A tyrosine sits in the loop at the tail of the target, an ArnR1-like winged helix-turn-helix domain-containing protein from Thermoproteota. Next to it lies a largely nonpolar helical surface bordered by arginines and glutamates, where an 89-residue minibinder is modelled to dock.

Target sequence: MTRRKYRSQAGIILDILEALEREGPLPATRLMYHANLPYNRLKETLARMLEEGLVEETGEKRYAITQRGREALRVLRESRRILESLGYRL

Starting binder: SKIIESFKEVLKLIKEGKLDKAILNALSYMIDNKNIKIPSKAFNLIVIGVVEADKEKAEKIFDYVLSISSEKDRKIIEEFIEEARKALQ

Modelled complex:
């Protein structure tokens, strides 16, 4: 019997924002790798992140982090630190 | 109050299985309401806990947010926790 690991939804959003901050604009196919998600699931998450203004399209199907996305990233990084101190991994 | 109603709306999204939207709405609330720092932080951390649906870890988060709350914020944070416990049942 093996222990299953679940990707947290907050962790997925955090991974996407970190990749974009670090590497600049990326296509969805590269973000699939960073988030470890199937393409359709990644596109759904990106669509919601677009709606919330955390990312923006920069042409040729690339996504870039916005200033609001950087604020979300700061909040998520703080949340991760607190949750890890409580034994909770994102 | 306005913040508790926003919190209940996010919990409704979790019930509907819209987990990433629930997280994103909680983040947006914290970004937009920095001036009510402790209630906004509690809001966000508790939502993450409920999304994961792990009761033991959620209870650790509840203890943490209570530990950092002042008397003035205690009542609203206790309301968040009560609603979150209902959502985890």
């Amino acid at each position: 019997m093996t222990r299953r690991k679940y990707r947290s939804q907050a962790g997925i959003i955090l991974d996407i924002l970190e990749a974009l901050e670090r590497e600049g604009p990326l296509p969805a196919t590269r973000l699939m790798y960073h988030a470890n998600l199937p393409y359709n699931r990644l596109k759904e998450t990106l669509a919601r992140m677009l709606e919330e203004g955390l990312v923006e399209e920069t042409g040729e199907k690339r996504y870039a982090i916005t200033q609001r996305g950087r604020e979300a990233l700061r909040v998520l990084r703080e949340s991760r630190r607190i949750l890890e101190s409580l034994g909770y991994r994102l | 109050s306005k913040i508790i109603e926003s919190f209940k709306e996010v919990l409704k999204l979790i019930k509907e299985g819209k987990l990433d939207k629930a997280i994103l709405n909680a983040l947006s609330y914290m970004i937009d309401n920095k001036n009510i720092k402790i209630p906004s932080k509690a809001f966000n951390l508790i939502v993450i806990g409920v999304v994961e649906a792990d009761k033991e870890k959620a209870e650790k988060i509840f203890d943490y947010v209570l530990s950092i709350s002042s008397e003035k914020d205690r009542k609203i944070i206790e309301e968040f926790i009560e609603e979150a416990r209902k959502a985890l049942q």

Every structure and binding effect described here is a prediction, and nothing has been measured. Each round mutates the working design, the best binder so far, and is judged against it.

The first mutation is Asn44→Leu, in binder helix 3, where the asparagine hydrogen-bonds to target Ser79. It is computed to be favorable and enters the working design. Leucine only grazes target Val75 and Ser79, so the contacts explain little, though a nonpolar side chain may be easier to bury here.

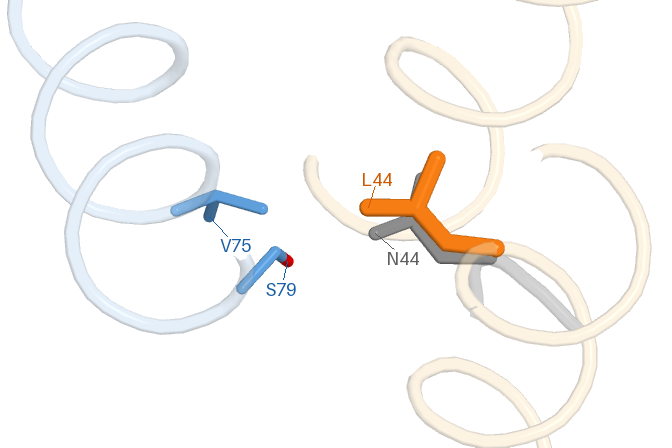
Asn44→Leu beside target Val75 and Ser79, with the old side chain gray, the new one orange and target residues blue. The close-ups each come from a single predicted structure, whose polar contacts are dashed; only those that persist from model to model count as bonds in the text.

Round 2 pairs Lys41→Phe in helix 3 with Ile61→Val in helix 4. The lysine forms a salt bridge with target Glu78, and the isoleucine touches target Leu83 and Tyr88. The pair is computed to be favorable, and both are kept. Phenylalanine lies against target Glu78 and Ile82, valine retains only Tyr88, and binder Gly49 gains a backbone hydrogen bond to that tyrosine. The ring's nonpolar contact may outweigh the lost salt bridge, but the two effects cannot be separated.

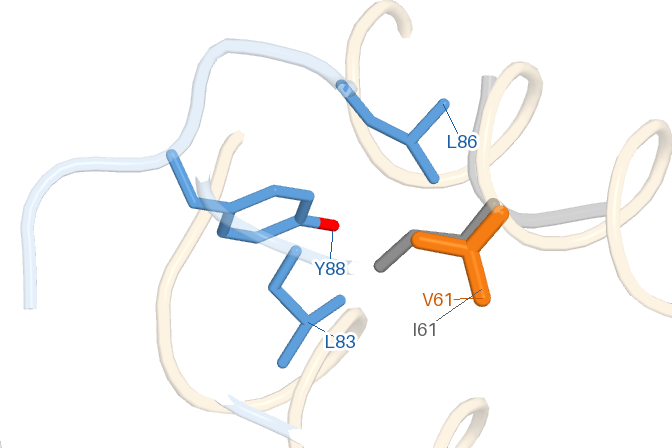
Ile61→Val with target Leu83, Leu86 and Tyr88.

Leu45→Thr and Gly49→Leu follow, both in helix 3. Leu45 covers target Ser79, Ile82 and Leu83, while Gly49 makes its backbone bond to Tyr88. Together they are computed to be unfavorable and are dropped. Threonine hydrogen-bonds to Ser79 but leaves Ile82, and Leu49 touches Tyr88 without the backbone bond. Either loss could be responsible.

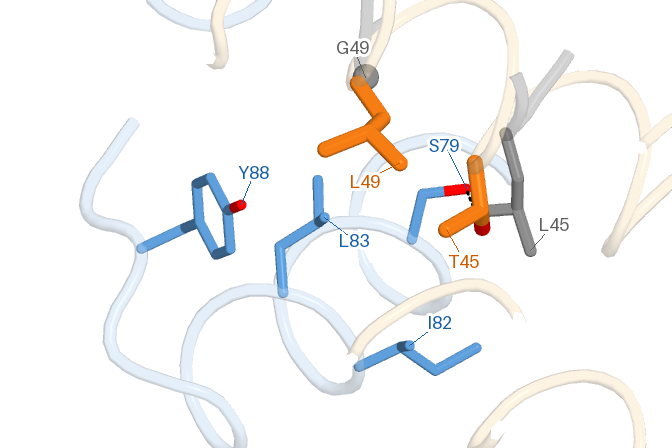
Leu45→Thr and Gly49→Leu with target Ser79, Ile82, Leu83 and Tyr88.

Round 4 combines Ala53→Lys, in a loop touching target Tyr88, with Tyr64→Leu, in helix 4 against target Ile82 and Leu86. The computed effect is unfavorable, so neither stays. Lysine finds no steady partner, while leucine keeps both of the tyrosine's neighbors. Lost contact with Tyr88, or a smaller cover over the nonpolar pair, may account for this.

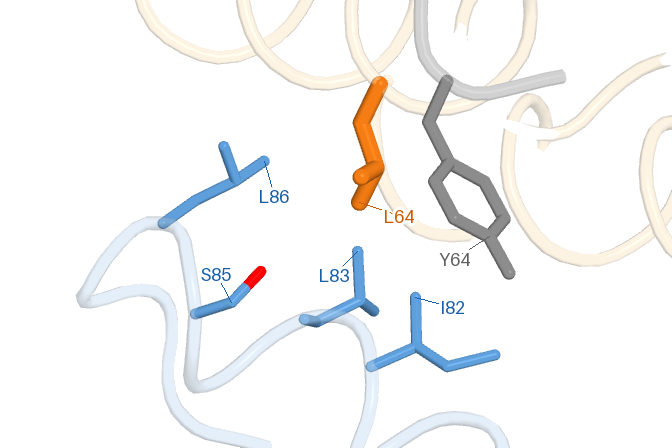
Tyr64→Leu with target Ile82, Leu83 and Leu86.

Ile31→Leu alters a helix 2 residue resting against target Arg68, Glu71 and Ala72. It is computed to be neutral, and isoleucine remains. Leucine meets the same residues, suggesting that either branching pattern fits.

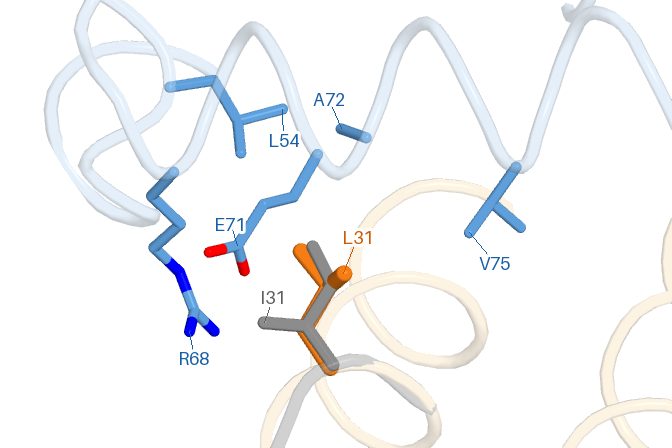
Ile31→Leu with target Arg68, Glu71 and Ala72.

Next is Lys60→Tyr in helix 4, where the lysine just brushes target Leu86. Predicted binding is essentially unchanged, and the mutation is not adopted. The ring settles against Leu86, but this peripheral contact apparently adds little.

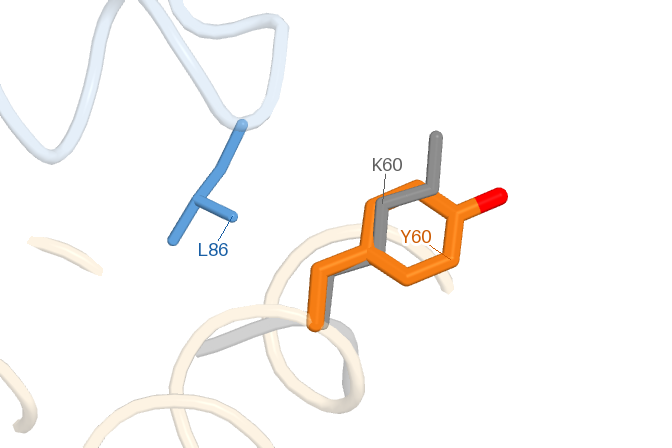
Lys60→Tyr beside target Leu86.

Round 7 introduces Ile23→Met and Leu44→Phe. In helix 2, Ile23 contacts target Gln9, Ala10 and Ile13, while Leu44 lightly touches target Val75 and Ser79. The combination is computed to be unfavorable and is set aside. Methionine keeps the same partners, and phenylalanine presses against Val75, Leu76 and Ser79. However, binder Leu45 loses target Ile82 and binder Gly49 loses its bond to Tyr88, so the added bulk may displace helix 3.

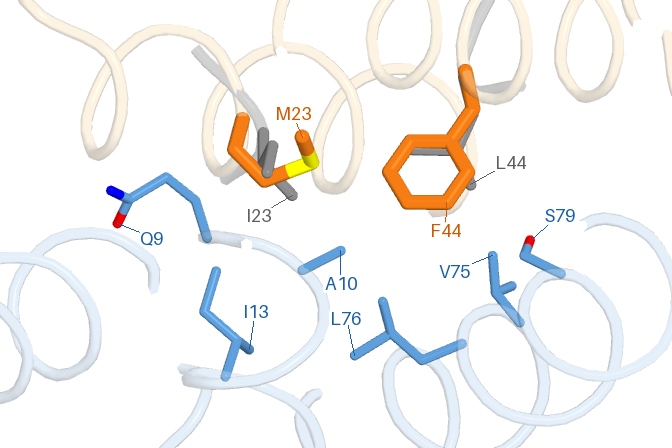
Ile23→Met and Leu44→Phe with target Gln9, Ala10, Ile13, Val75, Leu76 and Ser79.

Lys57→Asn and Val61→Met both lie in helix 4. The lysine touches target Gly87 and Tyr88, with a backbone hydrogen bond to the latter, and the valine also touches Tyr88. The computed result is neutral, leaving the working design as it is. Asparagine bonds to the Gly87 backbone and methionine shifts to target Leu83, seemingly an even exchange.

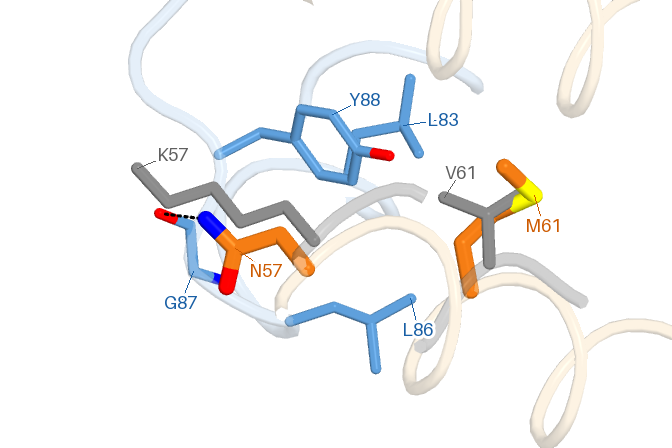
Lys57→Asn and Val61→Met with target Leu83, Gly87 and Tyr88.

Round 9 makes two conservative mutations, Asp20→Glu and Leu45→Ile. The helix 2 aspartate hydrogen-bonds to target Thr45 and forms a salt bridge with target Arg48, while the leucine spans target Ser79, Ile82 and Leu83. No clear difference is computed, and neither is kept. Glutamate preserves both polar links and isoleucine retains both nonpolar partners, which probably explains the tie.

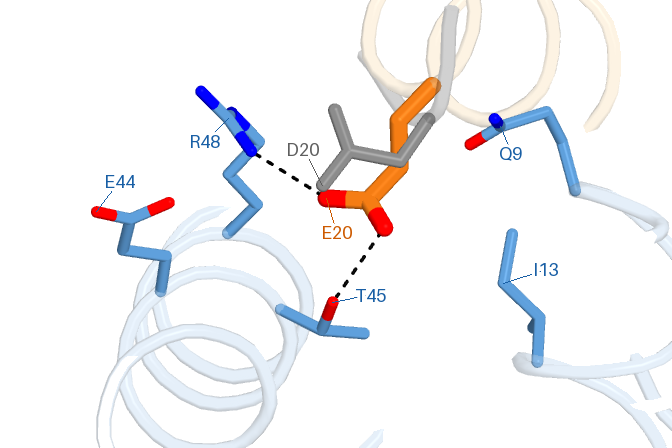
Asp20→Glu with target Thr45 and Arg48.

Asn25→Lys and Leu27→Val come next, in helix 2. The asparagine scarcely reaches target Glu52, and the leucine contacts target Ala72, Val75 and Leu76. This pair is computed to be favorable and joins the working design. Lysine forms a salt bridge with Glu52. Valine keeps Ala72 and Leu76, while binder Leu44 now rests against Val75. The charge pair and a better fit of the smaller side chain are both plausible contributors.

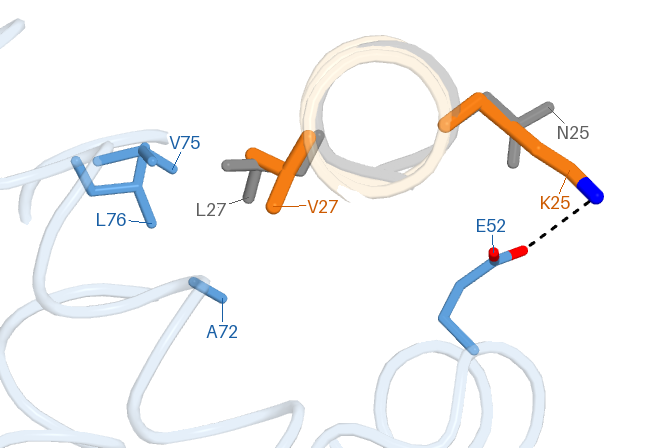
Asn25→Lys and Leu27→Val with target Glu52, Ala72, Val75 and Leu76.

Round 11 tries Leu45→Tyr and Glu52→Arg in helix 3. Leu45 covers target Ser79, Ile82 and Leu83. The binder's Glu52 touches target Ser8, Gln9, Tyr88 and Leu90 and hydrogen-bonds to the backbone of Gln9 and Ala10. The outcome is computed to be strongly unfavorable, and both are discarded. Tyrosine loses Leu83, arginine bonds instead to the backbone of target Tyr6 and Arg89, and binder Asp20 loses its salt bridge. A carboxylate suits the exposed backbone NH groups at the start of a helix, whereas arginine cannot accept their hydrogen bonds. That is a likely cost, though the bulky tyrosine may share the blame.

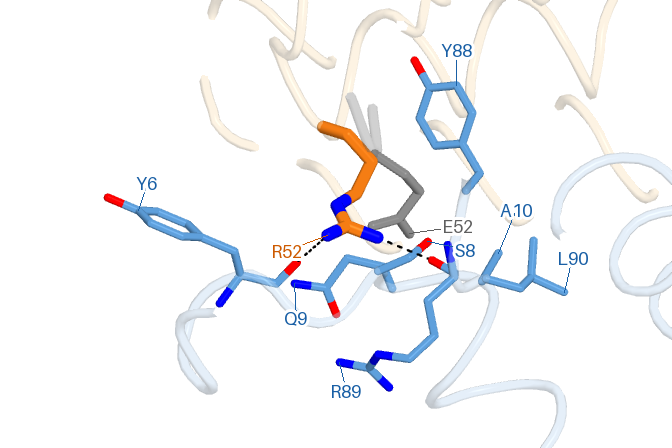
Glu52→Arg with target Tyr6, Ser8, Gln9, Ala10, Tyr88 and Arg89.

Lys21→Gln removes a helix 2 positive charge lying against target Arg48. It is computed to be neutral, so lysine stays. Glutamine keeps the contact, but binder Asp20 loses its bonds to target Thr45 and Arg48, perhaps offsetting any relief from repulsion.

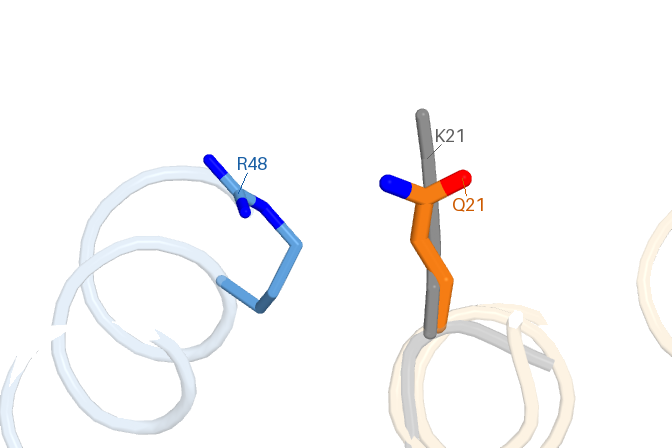
Lys21→Gln beside target Arg48.

Val27→Ala trims the side chain touching target Ala72 and Leu76. Predicted binding holds about level, and valine is retained. Alanine reaches only Leu76, so this position seems to need little bulk.

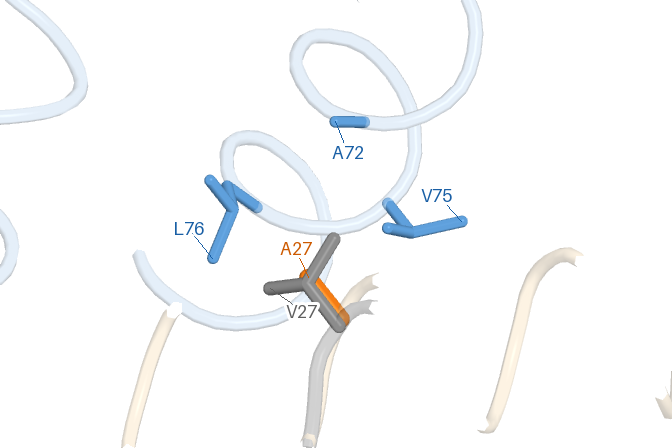
Val27→Ala with target Ala72, Val75 and Leu76.

Round 14 combines Val27→Leu with Leu44→Phe. The valine contacts target Ala72 and Leu76, and the leucine contacts target Val75. A strongly unfavorable effect is computed, and the pair is rejected. Both new side chains reach Val75 and Leu76, while binder Asp20 loses its bond to target Thr45 and binder Phe41 leaves target Glu78. Two large residues may crowd one patch. Phe44 has now appeared in two unfavorable pairs, although never alone.

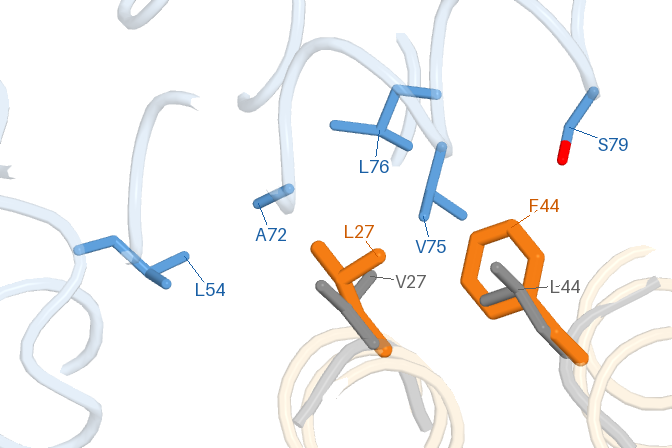
Val27→Leu and Leu44→Phe with target Ala72, Val75, Leu76 and Ser79.

Leu45→Met revisits the residue over target Ser79, Ile82 and Leu83. It is computed to make no clear difference and is not carried forward. Methionine keeps all these contacts, consistent with a site that accepts medium-sized nonpolar chains.

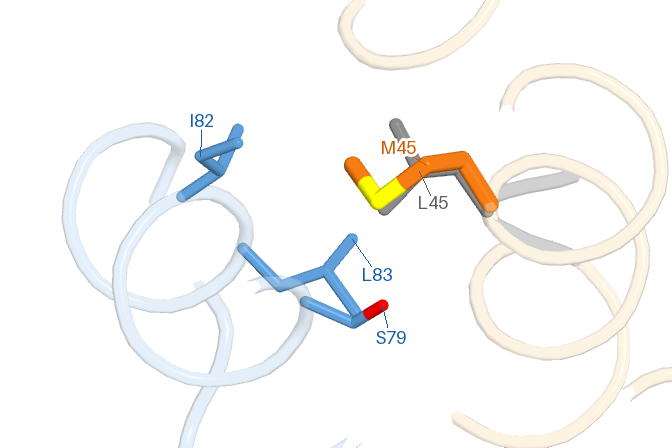
Leu45→Met with target Ser79, Ile82 and Leu83.

Asp20→His replaces the partner of target Thr45 and Arg48. The computed effect is neutral, and aspartate remains. Histidine gives up the salt bridge but hydrogen-bonds to target Gln9 and Thr45 and touches Ile12 and Ile13, which may compensate.

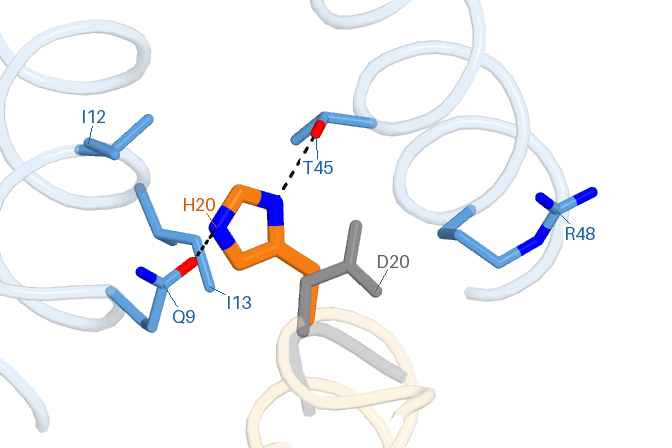
Asp20→His with target Gln9, Ile12, Ile13, Thr45 and Arg48.

Round 17 brings Leu19→Tyr in helix 2 and Val51→Met in helix 3, where both original residues touch target Gln9. The pair is computed to be unfavorable and is dropped. Both replacements reach target Tyr6, but methionine leaves Gln9, and binder Lys25 loses its salt bridge to target Glu52. Extra bulk at this edge may shift the binder.

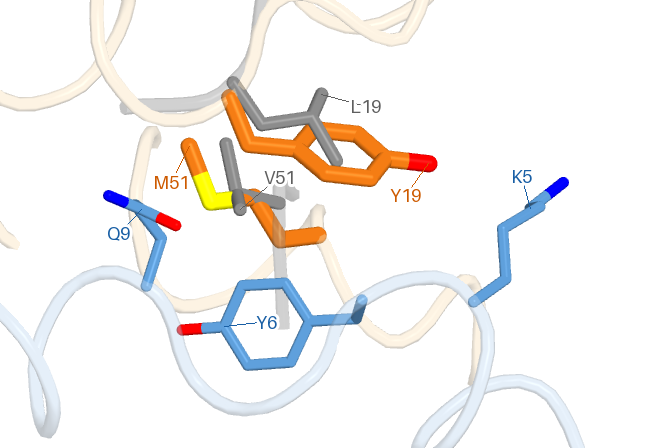
Leu19→Tyr and Val51→Met with target Tyr6 and Gln9.

Leu24→Ile changes a helix 2 residue nestled against target Ile13, Arg48 and Met49. It is computed to be neutral, and leucine stays. Isoleucine keeps those partners and adds target Glu52, apparently filling the space equally well.

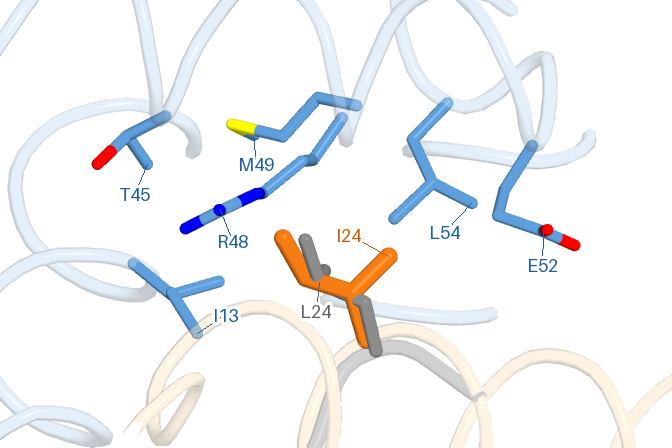
Leu24→Ile with target Ile13, Arg48, Met49 and Glu52.

The best design overall is therefore the one from round 10, carrying Asn25→Lys, Leu27→Val, Lys41→Phe, Asn44→Leu and Ile61→Val. It is computed to be far more favorable than the start, and its interface is predicted with confidence.

Final binder: SKIIESFKEVLKLIKEGKLDKAILKAVSYMIDNKNIKIPSFAFLLIVIGVVEADKEKAEKVFDYVLSISSEKDRKIIEEFIEEARKALQ

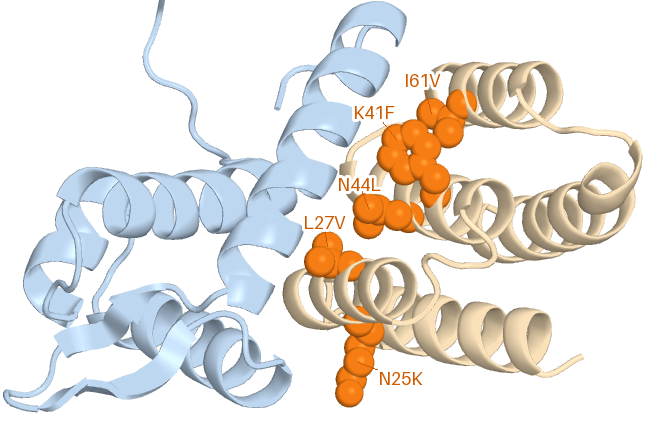
The final complex, with the target pale blue, the binder pale orange and the side chains that differ from the start as orange spheres.

For this target, the predictions favor a core of moderately sized nonpolar side chains. Binder positions 23 and 24 cover target Ile13, with 24 also meeting Met49, and a small residue at 27 with leucine at 44 suits target Ala72, Val75 and Leu76. Leucine or methionine at 45 covers target Ile82 and Leu83, flanked by the binder's aromatic Phe41 and Tyr64.

Around this core, the favored design has its own Glu52 against the backbone of target Gln9 and Ala10, and its Gly49 and Ala53 beside target Tyr88. Binder Lys25 pairs with target Glu52, while binder position 20 accepts aspartate, glutamate or histidine against target Thr45. Binder Asp32 and Lys34 form salt bridges with target Arg68 and Glu71, though neither was varied.

The predictions argue against large residues at binder positions 27 and 44 together, threonine or tyrosine at 45, charge reversal at 52, and added bulk at 19, 49, 51 or 53. Each of these warnings comes from paired mutations, so the individual costs remain uncertain.